Scientist: The target is a PilZ domain-containing protein from Bacillaceae: MYYKRNESYRFVFHQPVAGKLTRSETYSKVTTDVEVLDVSNQGAKLFCPNTVNLKKHTNIFLSFRLNTALFQAAGVIVWIKKYPRSCELGVHLNTDEEYKESMTRELKQIAKKATKNK

The starting nanobody, numbered sequentially rather than by an antibody scheme, is: QVQLQESGGGLVQAGGSLRLSCAVSGITFSDISMYWYRQAPGKQRELVAIIYKDGYTRYADSAKGRFTISRDNTKNTVYLQMDNLKPEDTAVYYCNAWLDEDEYWGQGTQVTVSS

Folding the sequences together gives this model.
Amino acid sequence: MYYKRNESYRFVFHQPVAGKLTRSETYSKVTTDVEVLDVSNQGAKLFCPNTVNLKKHTNIFLSFRLNTALFQAAGVIVWIKKYPRSCELGVHLNTDEEYKESMTRELKQIAKKATKNK
Amino acid sequence: QVQLQESGGGLVQAGGSLRLSCAVSGITFSDISMYWYRQAPGKQRELVAIIYKDGYTRYADSAKGRFTISRDNTKNTVYLQMDNLKPEDTAVYYCNAWLDEDEYWGQGTQVTVSS
Repeated sequence: MYYKRNESYRFVFHQPVAGKLTRSETYSKVTTDVEVLDVSNQGAKLFCPNTVNLKKHTNIFLSFRLNTALFQAAGVIVWIKKYPRSCELGVHLNTDEEYKESMTRELKQIAKKATKNK
Repeated sequence: QVQLQESGGGLVQAGGSLRLSCAVSGITFSDISMYWYRQAPGKQRELVAIIYKDGYTRYADSAKGRFTISRDNTKNTVYLQMDNLKPEDTAVYYCNAWLDEDEYWGQGTQVTVSS
């Protein structure tokens, strides 16, 4: 795990973290499987294991679980990196203090577990 | 109504094998991804394996090379084949699925690995 002075802290996961990314299309909601690769207080990097039609600046809703705690936030896609059968996404998330406090608590527990399993 | 039912848990010696099943009803099984989690006493629930609706799989490091997740869409069932079991694998194993924004869990099946 790495951060620099005056940058947002990002936590990189080394085990799969399953999530769902939901967006509104013209006539329906569309939900896509994702994995959360890293998180910060207001952002996440996601991996999408299927080819999907995702666009920069799309409003989204992200759901994922850390340990037993469910995290949900509305946000927006800020960048996309496409691969032949997958993509990576950067999202900005609209988070409140409760989300941030819960995130900190769960990430500390995950970090403790990784240290003990060395 | 969505239902997930695990089975196949039990007591097994270290080095042995078990195959867990999770039968799914009340949902179009071919449209969903399936997940296995486990929780040991006094520990947090952890993801073990994922099988996406297209058949692509992912594993936690603790499961790689020993566990295999698979699905049979004709039986609406996901499996976890667990080989070379270790005492550290002792846990309640849960299957999990999502339908849109709703999350569903089975009741769990106990796996106990004796030394």

All structures and binding outcomes here are computed, and none is measured.

Is it true that Y52F would leave binding unaffected?

Colleague: No, predicted binding drops. The replacement removes the hydroxyl from Tyr52 in the binder's CDR2. Neither version can be placed reliably on the target, so contacts cannot explain the drop. The starting sequence remains our reference, the best design so far.

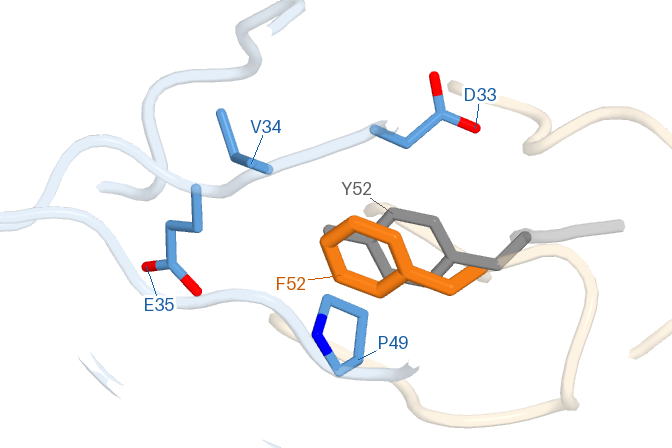
Y52F, with the old side chain gray, the new one orange, and target Asp33, Val34, Glu35 and Pro49 blue. The close-ups each come from a single predicted structure, whose polar contacts are dashed; only those that persist from model to model count as bonds in the text.

Scientist: Does D100V retain, exceed or fall short of the reference's binding?

Colleague: It exceeds it in the prediction and becomes the reference. The nanobody now has a credible docked position, with Val100 in CDR3 against target Lys20 and Thr31. A small hydrophobic group may suit the carbon-rich parts of those side chains better than a carboxylate, which is costly to withdraw from water.

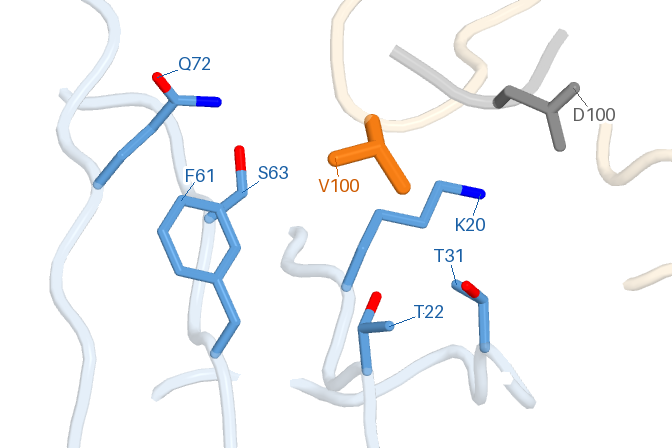
D100V, with the old binder laid onto the new pose near target Lys20, Thr22 and Thr31.

Scientist: Is binding gained or reduced with Y56S?

Colleague: Reduced, as modelled. Tyr56 in the binder's CDR2 rests against target Phe47 and Pro49, and with serine the docking becomes uncertain. Serine is probably too small and polar to cover that hydrophobic patch.

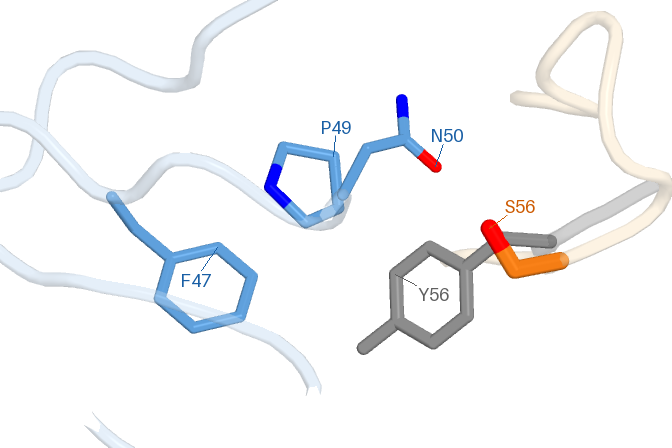
Y56S beside target Phe47, Pro49 and Asn50.

Scientist: Is S33A something I'd regret ordering?

Colleague: Probably, since predicted binding gets worse. Ser33 in the binder's CDR1 hydrogen-bonds to target Asp33, whereas alanine has no hydroxyl and only grazes it. The hydrogen bond from binder Tyr35 to target Lys20 also disappears.

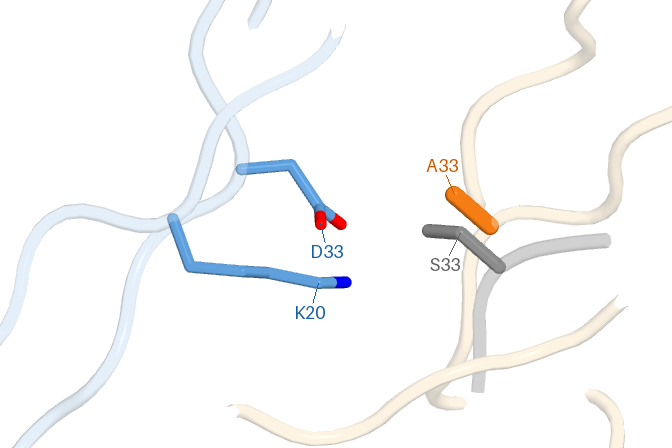
S33A with target Lys20 and Asp33.

Scientist: What would you anticipate from Y52F now that Val100 is present?

Colleague: A large predicted improvement, making this the reference. Binder Tyr52 lies against target Asp33 and Pro49, and phenylalanine extends that contact to Val34. Binder Tyr56 also gains a hydrogen bond to target Glu35, although binder Tyr35 loses its bond to target Lys20 and binder Trp98 leaves target Ala18.

Without its hydroxyl, the ring may settle more snugly. Since the same replacement fares worse in the starting sequence, the benefit seems to depend on the docking that comes with Val100.

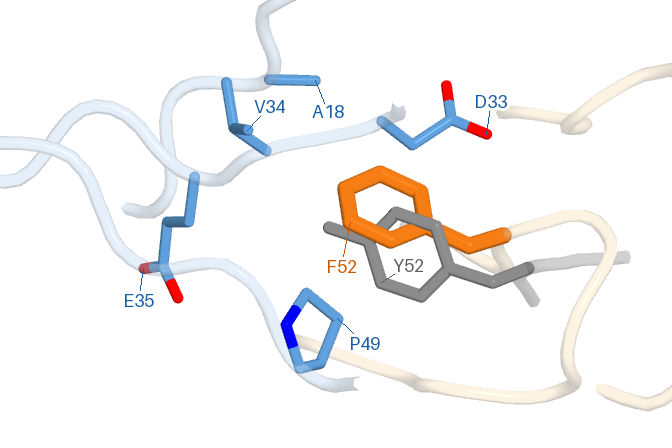
Y52F among target Ala18, Asp33, Val34, Glu35 and Pro49.

Scientist: Would F52N leave binding unaffected?

Colleague: No, computed binding drops sharply. Asparagine keeps the contact with target Asp33 but loses Val34 and Pro49, suggesting that a small amide cannot stand in for the hydrophobic ring. Binder Gln44 gains a hydrogen bond to target Gln109, and binder Trp98 meets target Ala18 and Arg65, but these do not compensate.

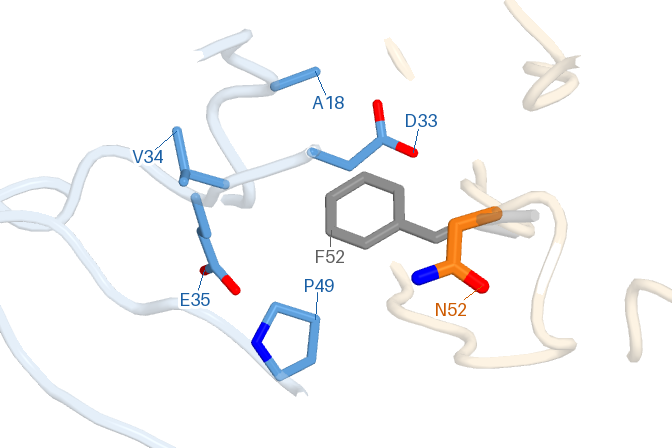
F52N with target Asp33, Val34 and Pro49.

Scientist: Does D54Q match the reference, exceed it or fall short?

Colleague: It is predicted to fall far short. Asp54 in the binder's CDR2 hydrogen-bonds to target Asn50, while the longer, neutral glutamine merely leans against it. Binder Tyr56 loses its bond to target Glu35 and binder Arg58 leaves target Pro16, though binder Trp98 picks up target Ala18 and Arg65. The short carboxylate may hold the whole loop in register.

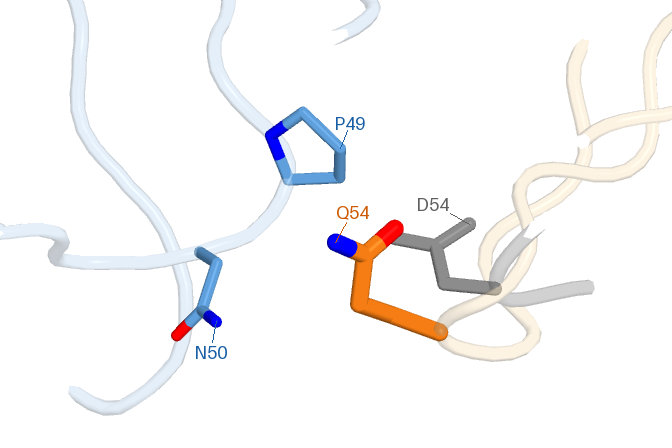
D54Q beside target Pro49 and Asn50.

Scientist: Do we gain or lose binding with F52M?

Colleague: We lose binding, according to the prediction. Methionine touches target Asp33, Val34 and Pro49 just as phenylalanine does, so the contacts alone don't explain it. A rigid, flat ring may fit here better than a flexible chain.

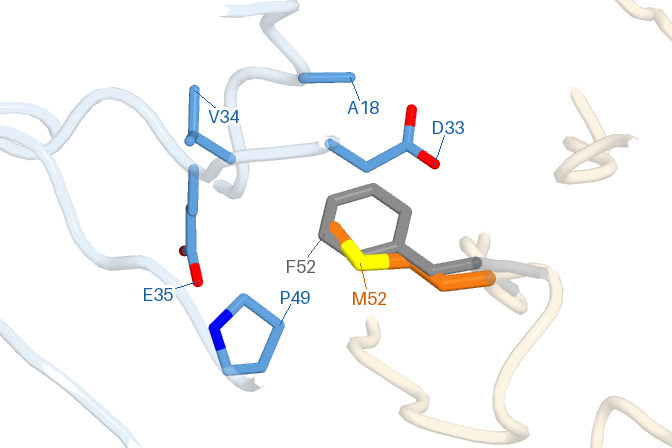
F52M with target Asp33, Val34 and Pro49.

Scientist: Would I regret ordering S33R?

Colleague: Probably, as expected binding gets much worse. Arginine could in principle pair with target Asp33, serine's hydrogen-bond partner, but the variant has no dependable placement on the target. There may be too little room for such a long side chain.

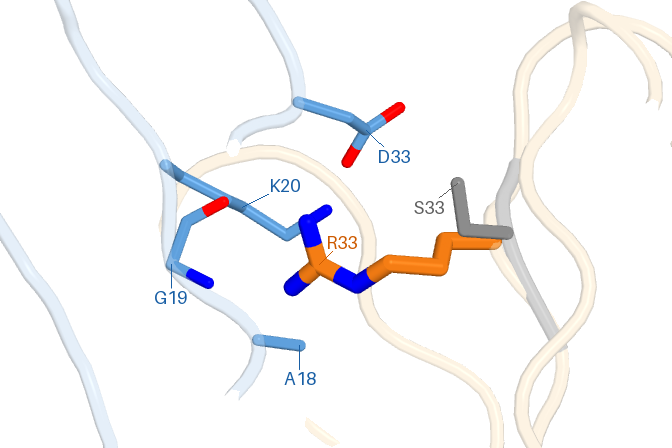
The S33R variant laid onto the earlier pose, with target Ala18, Gly19, Lys20 and Asp33.

Scientist: What outcome would you expect from S33N?

Colleague: A steep decline in predicted binding. Asparagine can donate hydrogen bonds, yet the docking again becomes uncertain. Together with alanine and arginine, this suggests that the site beside target Asp33 needs both serine's hydroxyl and its small size.

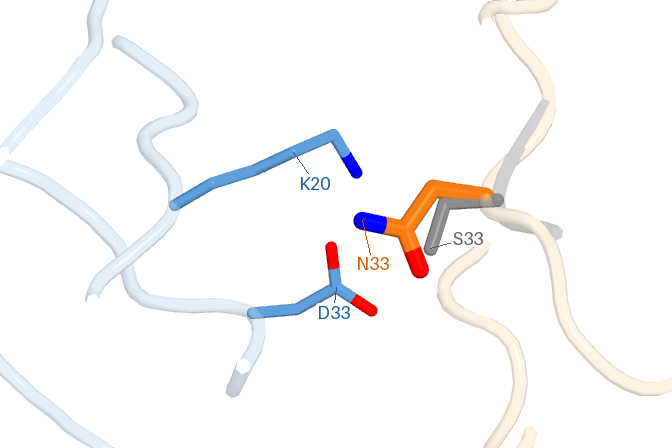
The S33N variant overlaid on the earlier pose, near target Lys20 and Asp33.

Scientist: Is it true that Y56S would make no difference with Phe52 in place?

Colleague: No, modelled binding falls a long way. Binder Tyr56 now hydrogen-bonds to target Glu35 as well as covering Phe47 and Pro49, and serine leaves no well-defined complex. It retains a hydroxyl, but presumably lacks the reach and surface to do either job.

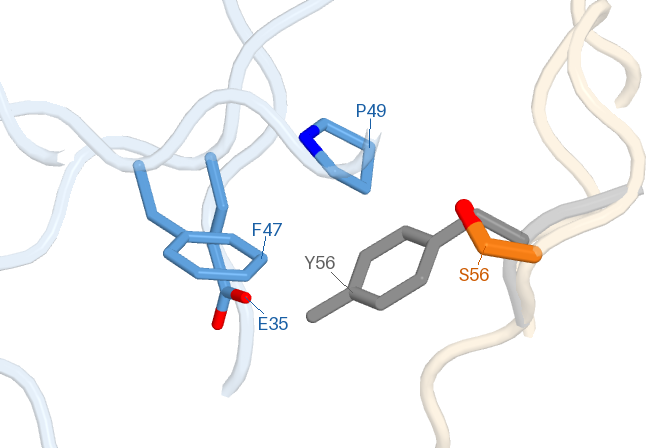
The Y56S variant laid onto the earlier pose, with target Glu35, Phe47 and Pro49.

Scientist: Does I50V retain the reference's binding, exceed it or fall short?

Colleague: It falls far short in the prediction. Ile50 in the binder's CDR2 sits against target Pro16 and Ala18, while valine, one carbon smaller, makes no consistent contact. Binder Arg58 also leaves target Pro16, and binder Asp61 loses its hydrogen bond to target Gln15. A small gap here may loosen the neighbouring interface.

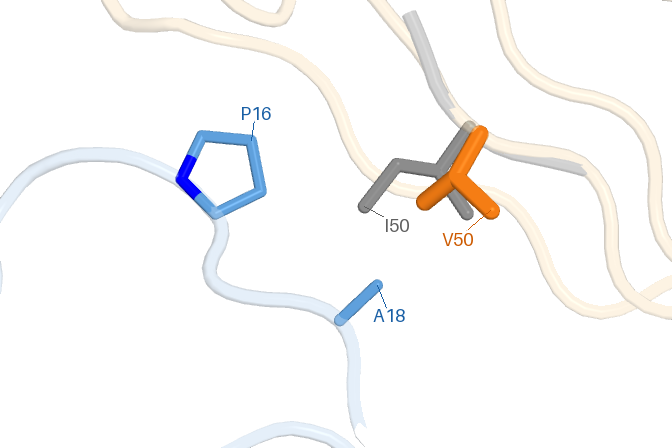
I50V beside target Pro16 and Ala18.

Scientist: Is binding gained or reduced with R58S?

Colleague: Gained, as computed, and this design becomes the reference. Arg58 in the binder's CDR2 lies along target Pro16 and Glu35, forming a salt bridge with the latter. Serine hydrogen-bonds to that glutamate instead. Binder Tyr56 now also presses against target Glu35, binder Trp98 regains target Ala18, and binder Gln44 hydrogen-bonds to target Gln109. The smaller residue may let the surfaces fit together well enough to outweigh the lost charge pair.

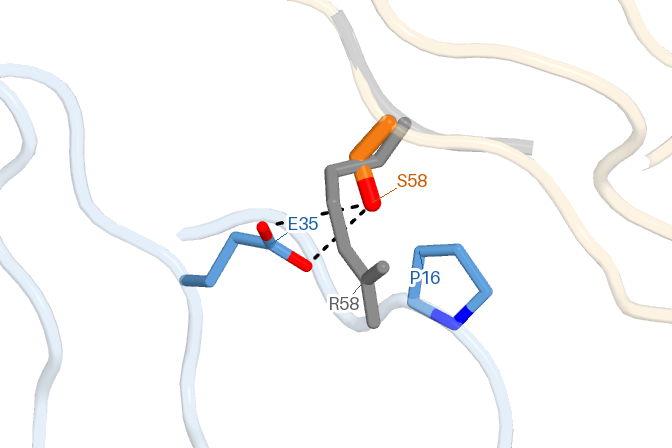
R58S with target Pro16 and Glu35.

Scientist: With Ser58 in place, is D54Q an order I'd regret?

Colleague: Probably, because predicted binding is again much worse. The hydrogen bond to target Asn50 gives way to simple contact with target Pro49. Binder Tyr56 lets go of target Glu35, and binder Asp61 loses its bond to target Gln15. New contacts of binder Asp61 with target His14 and binder Val100 with target Thr31 don't make up for it. This supports a role for aspartate in positioning CDR2.

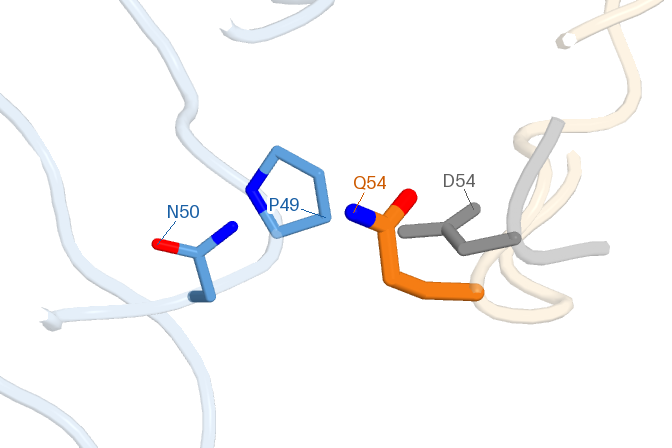
D54Q near target Pro49 and Asn50.

Scientist: What would you anticipate from S33N on this reference?

Colleague: A large decline in computed binding. Binder Ser33 still hydrogen-bonds to target Asp33 in the reference, and with asparagine the nanobody cannot be docked convincingly. Shrinking binder position 58 apparently does nothing to make this site more tolerant.

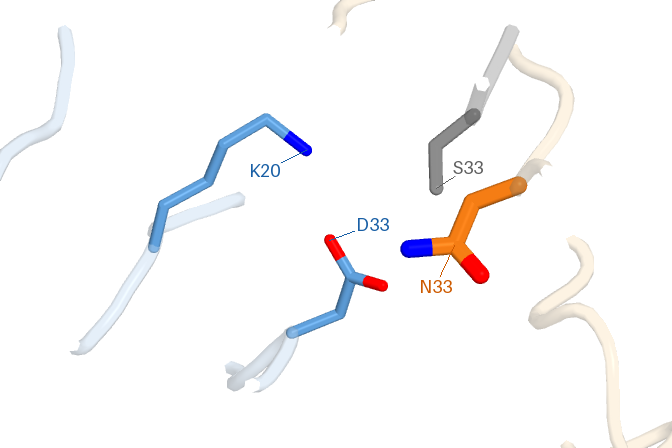
S33N beside target Lys20 and Asp33.

Scientist: Would binding be unaffected by L99H?

Colleague: No, it is predicted to drop greatly, and the docking becomes unreliable. Leu99 in the binder's CDR3 only brushes target Lys20, so direct contacts explain little. Leucine may help shape the loop carrying Trp98 and Val100 in a way the more polar histidine cannot.

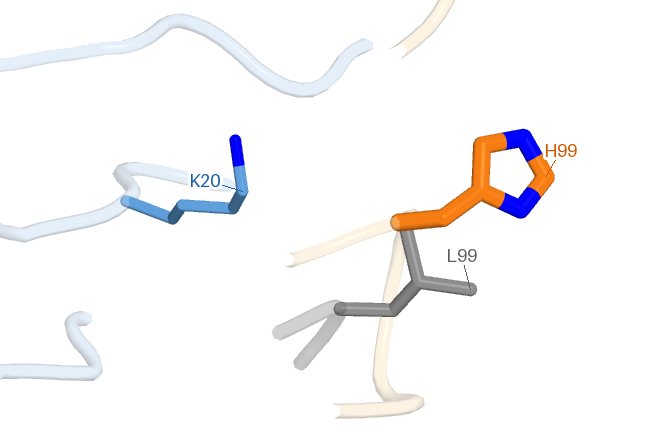
L99H with target Lys20.

Scientist: Does E103D retain, exceed or fall short of the reference's binding?

Colleague: It exceeds it in the prediction, so the replacement is kept. Glu103 in the binder's CDR3 lies against target Arg65 and forms a salt bridge with it, and the shorter aspartate keeps just the bridge. Binder Tyr37 and Asn96 gain hydrogen bonds to that arginine, and binder Trp98 reaches target Leu70, while binder Ile50 loses target Pro16. The shorter acid may hold the arginine where other polar groups can engage it.

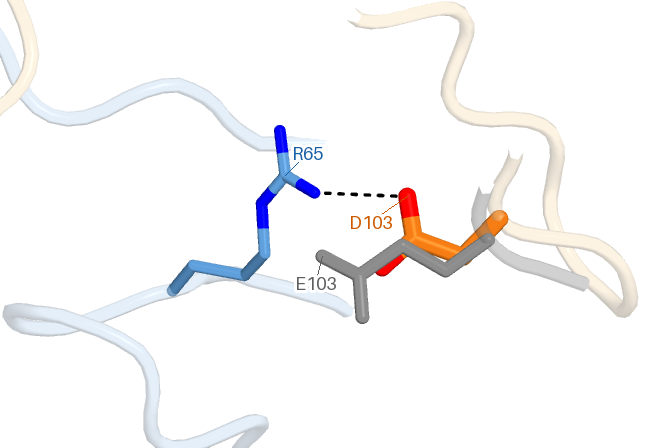
E103D beside target Arg65.

Scientist: Which design is best overall?

Colleague: The one combining Y52F, R58S, D100V and E103D. Its interface is confidently modelled, and it is predicted to bind far better than the start: QVQLQESGGGLVQAGGSLRLSCAVSGITFSDISMYWYRQAPGKQRELVAIIFKDGYTSYADSAKGRFTISRDNTKNTVYLQMDNLKPEDTAVYYCNAWLVEDDYWGQGTQVTVSS

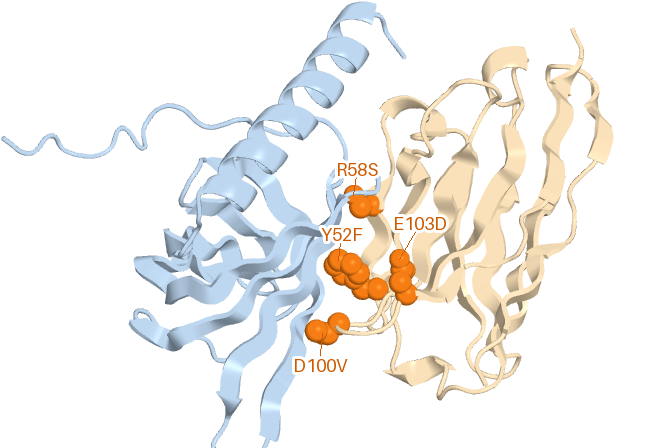
The final complex, with the target pale blue, the binder pale orange and the side chains that differ from the start as orange spheres.

Scientist: What does this target want from a binder?

Colleague: The predictions favor closely fitted hydrophobic side chains. In CDR2, that means Phe52 against target Asp33, Val34 and Pro49, Tyr56 over target Phe47 and Pro49, and Ile50 at target Ala18. In CDR3, they favor Val100 against target Lys20, with the binder's Leu99 retained. Binder Trp98 spans the target strands around Ala18 to Lys20 and Ser63 to Arg65 and looks central, though no replacement tests it.

For polar contacts, they favor short side chains: binder Ser33 for target Asp33, binder Asp54 for target Asn50, binder Ser58 for target Glu35, and binder Asp103 for target Arg65. The binder's Tyr37 and Asn96 help hold that arginine, and its framework Asp61 hydrogen-bonds to target Gln15.

They argue against enlarging the binder's Ser33 or removing its hydroxyl, exchanging Asp54 for glutamine, trimming Ile50, putting histidine at 99, or giving up the aromatic rings at 52 and 56.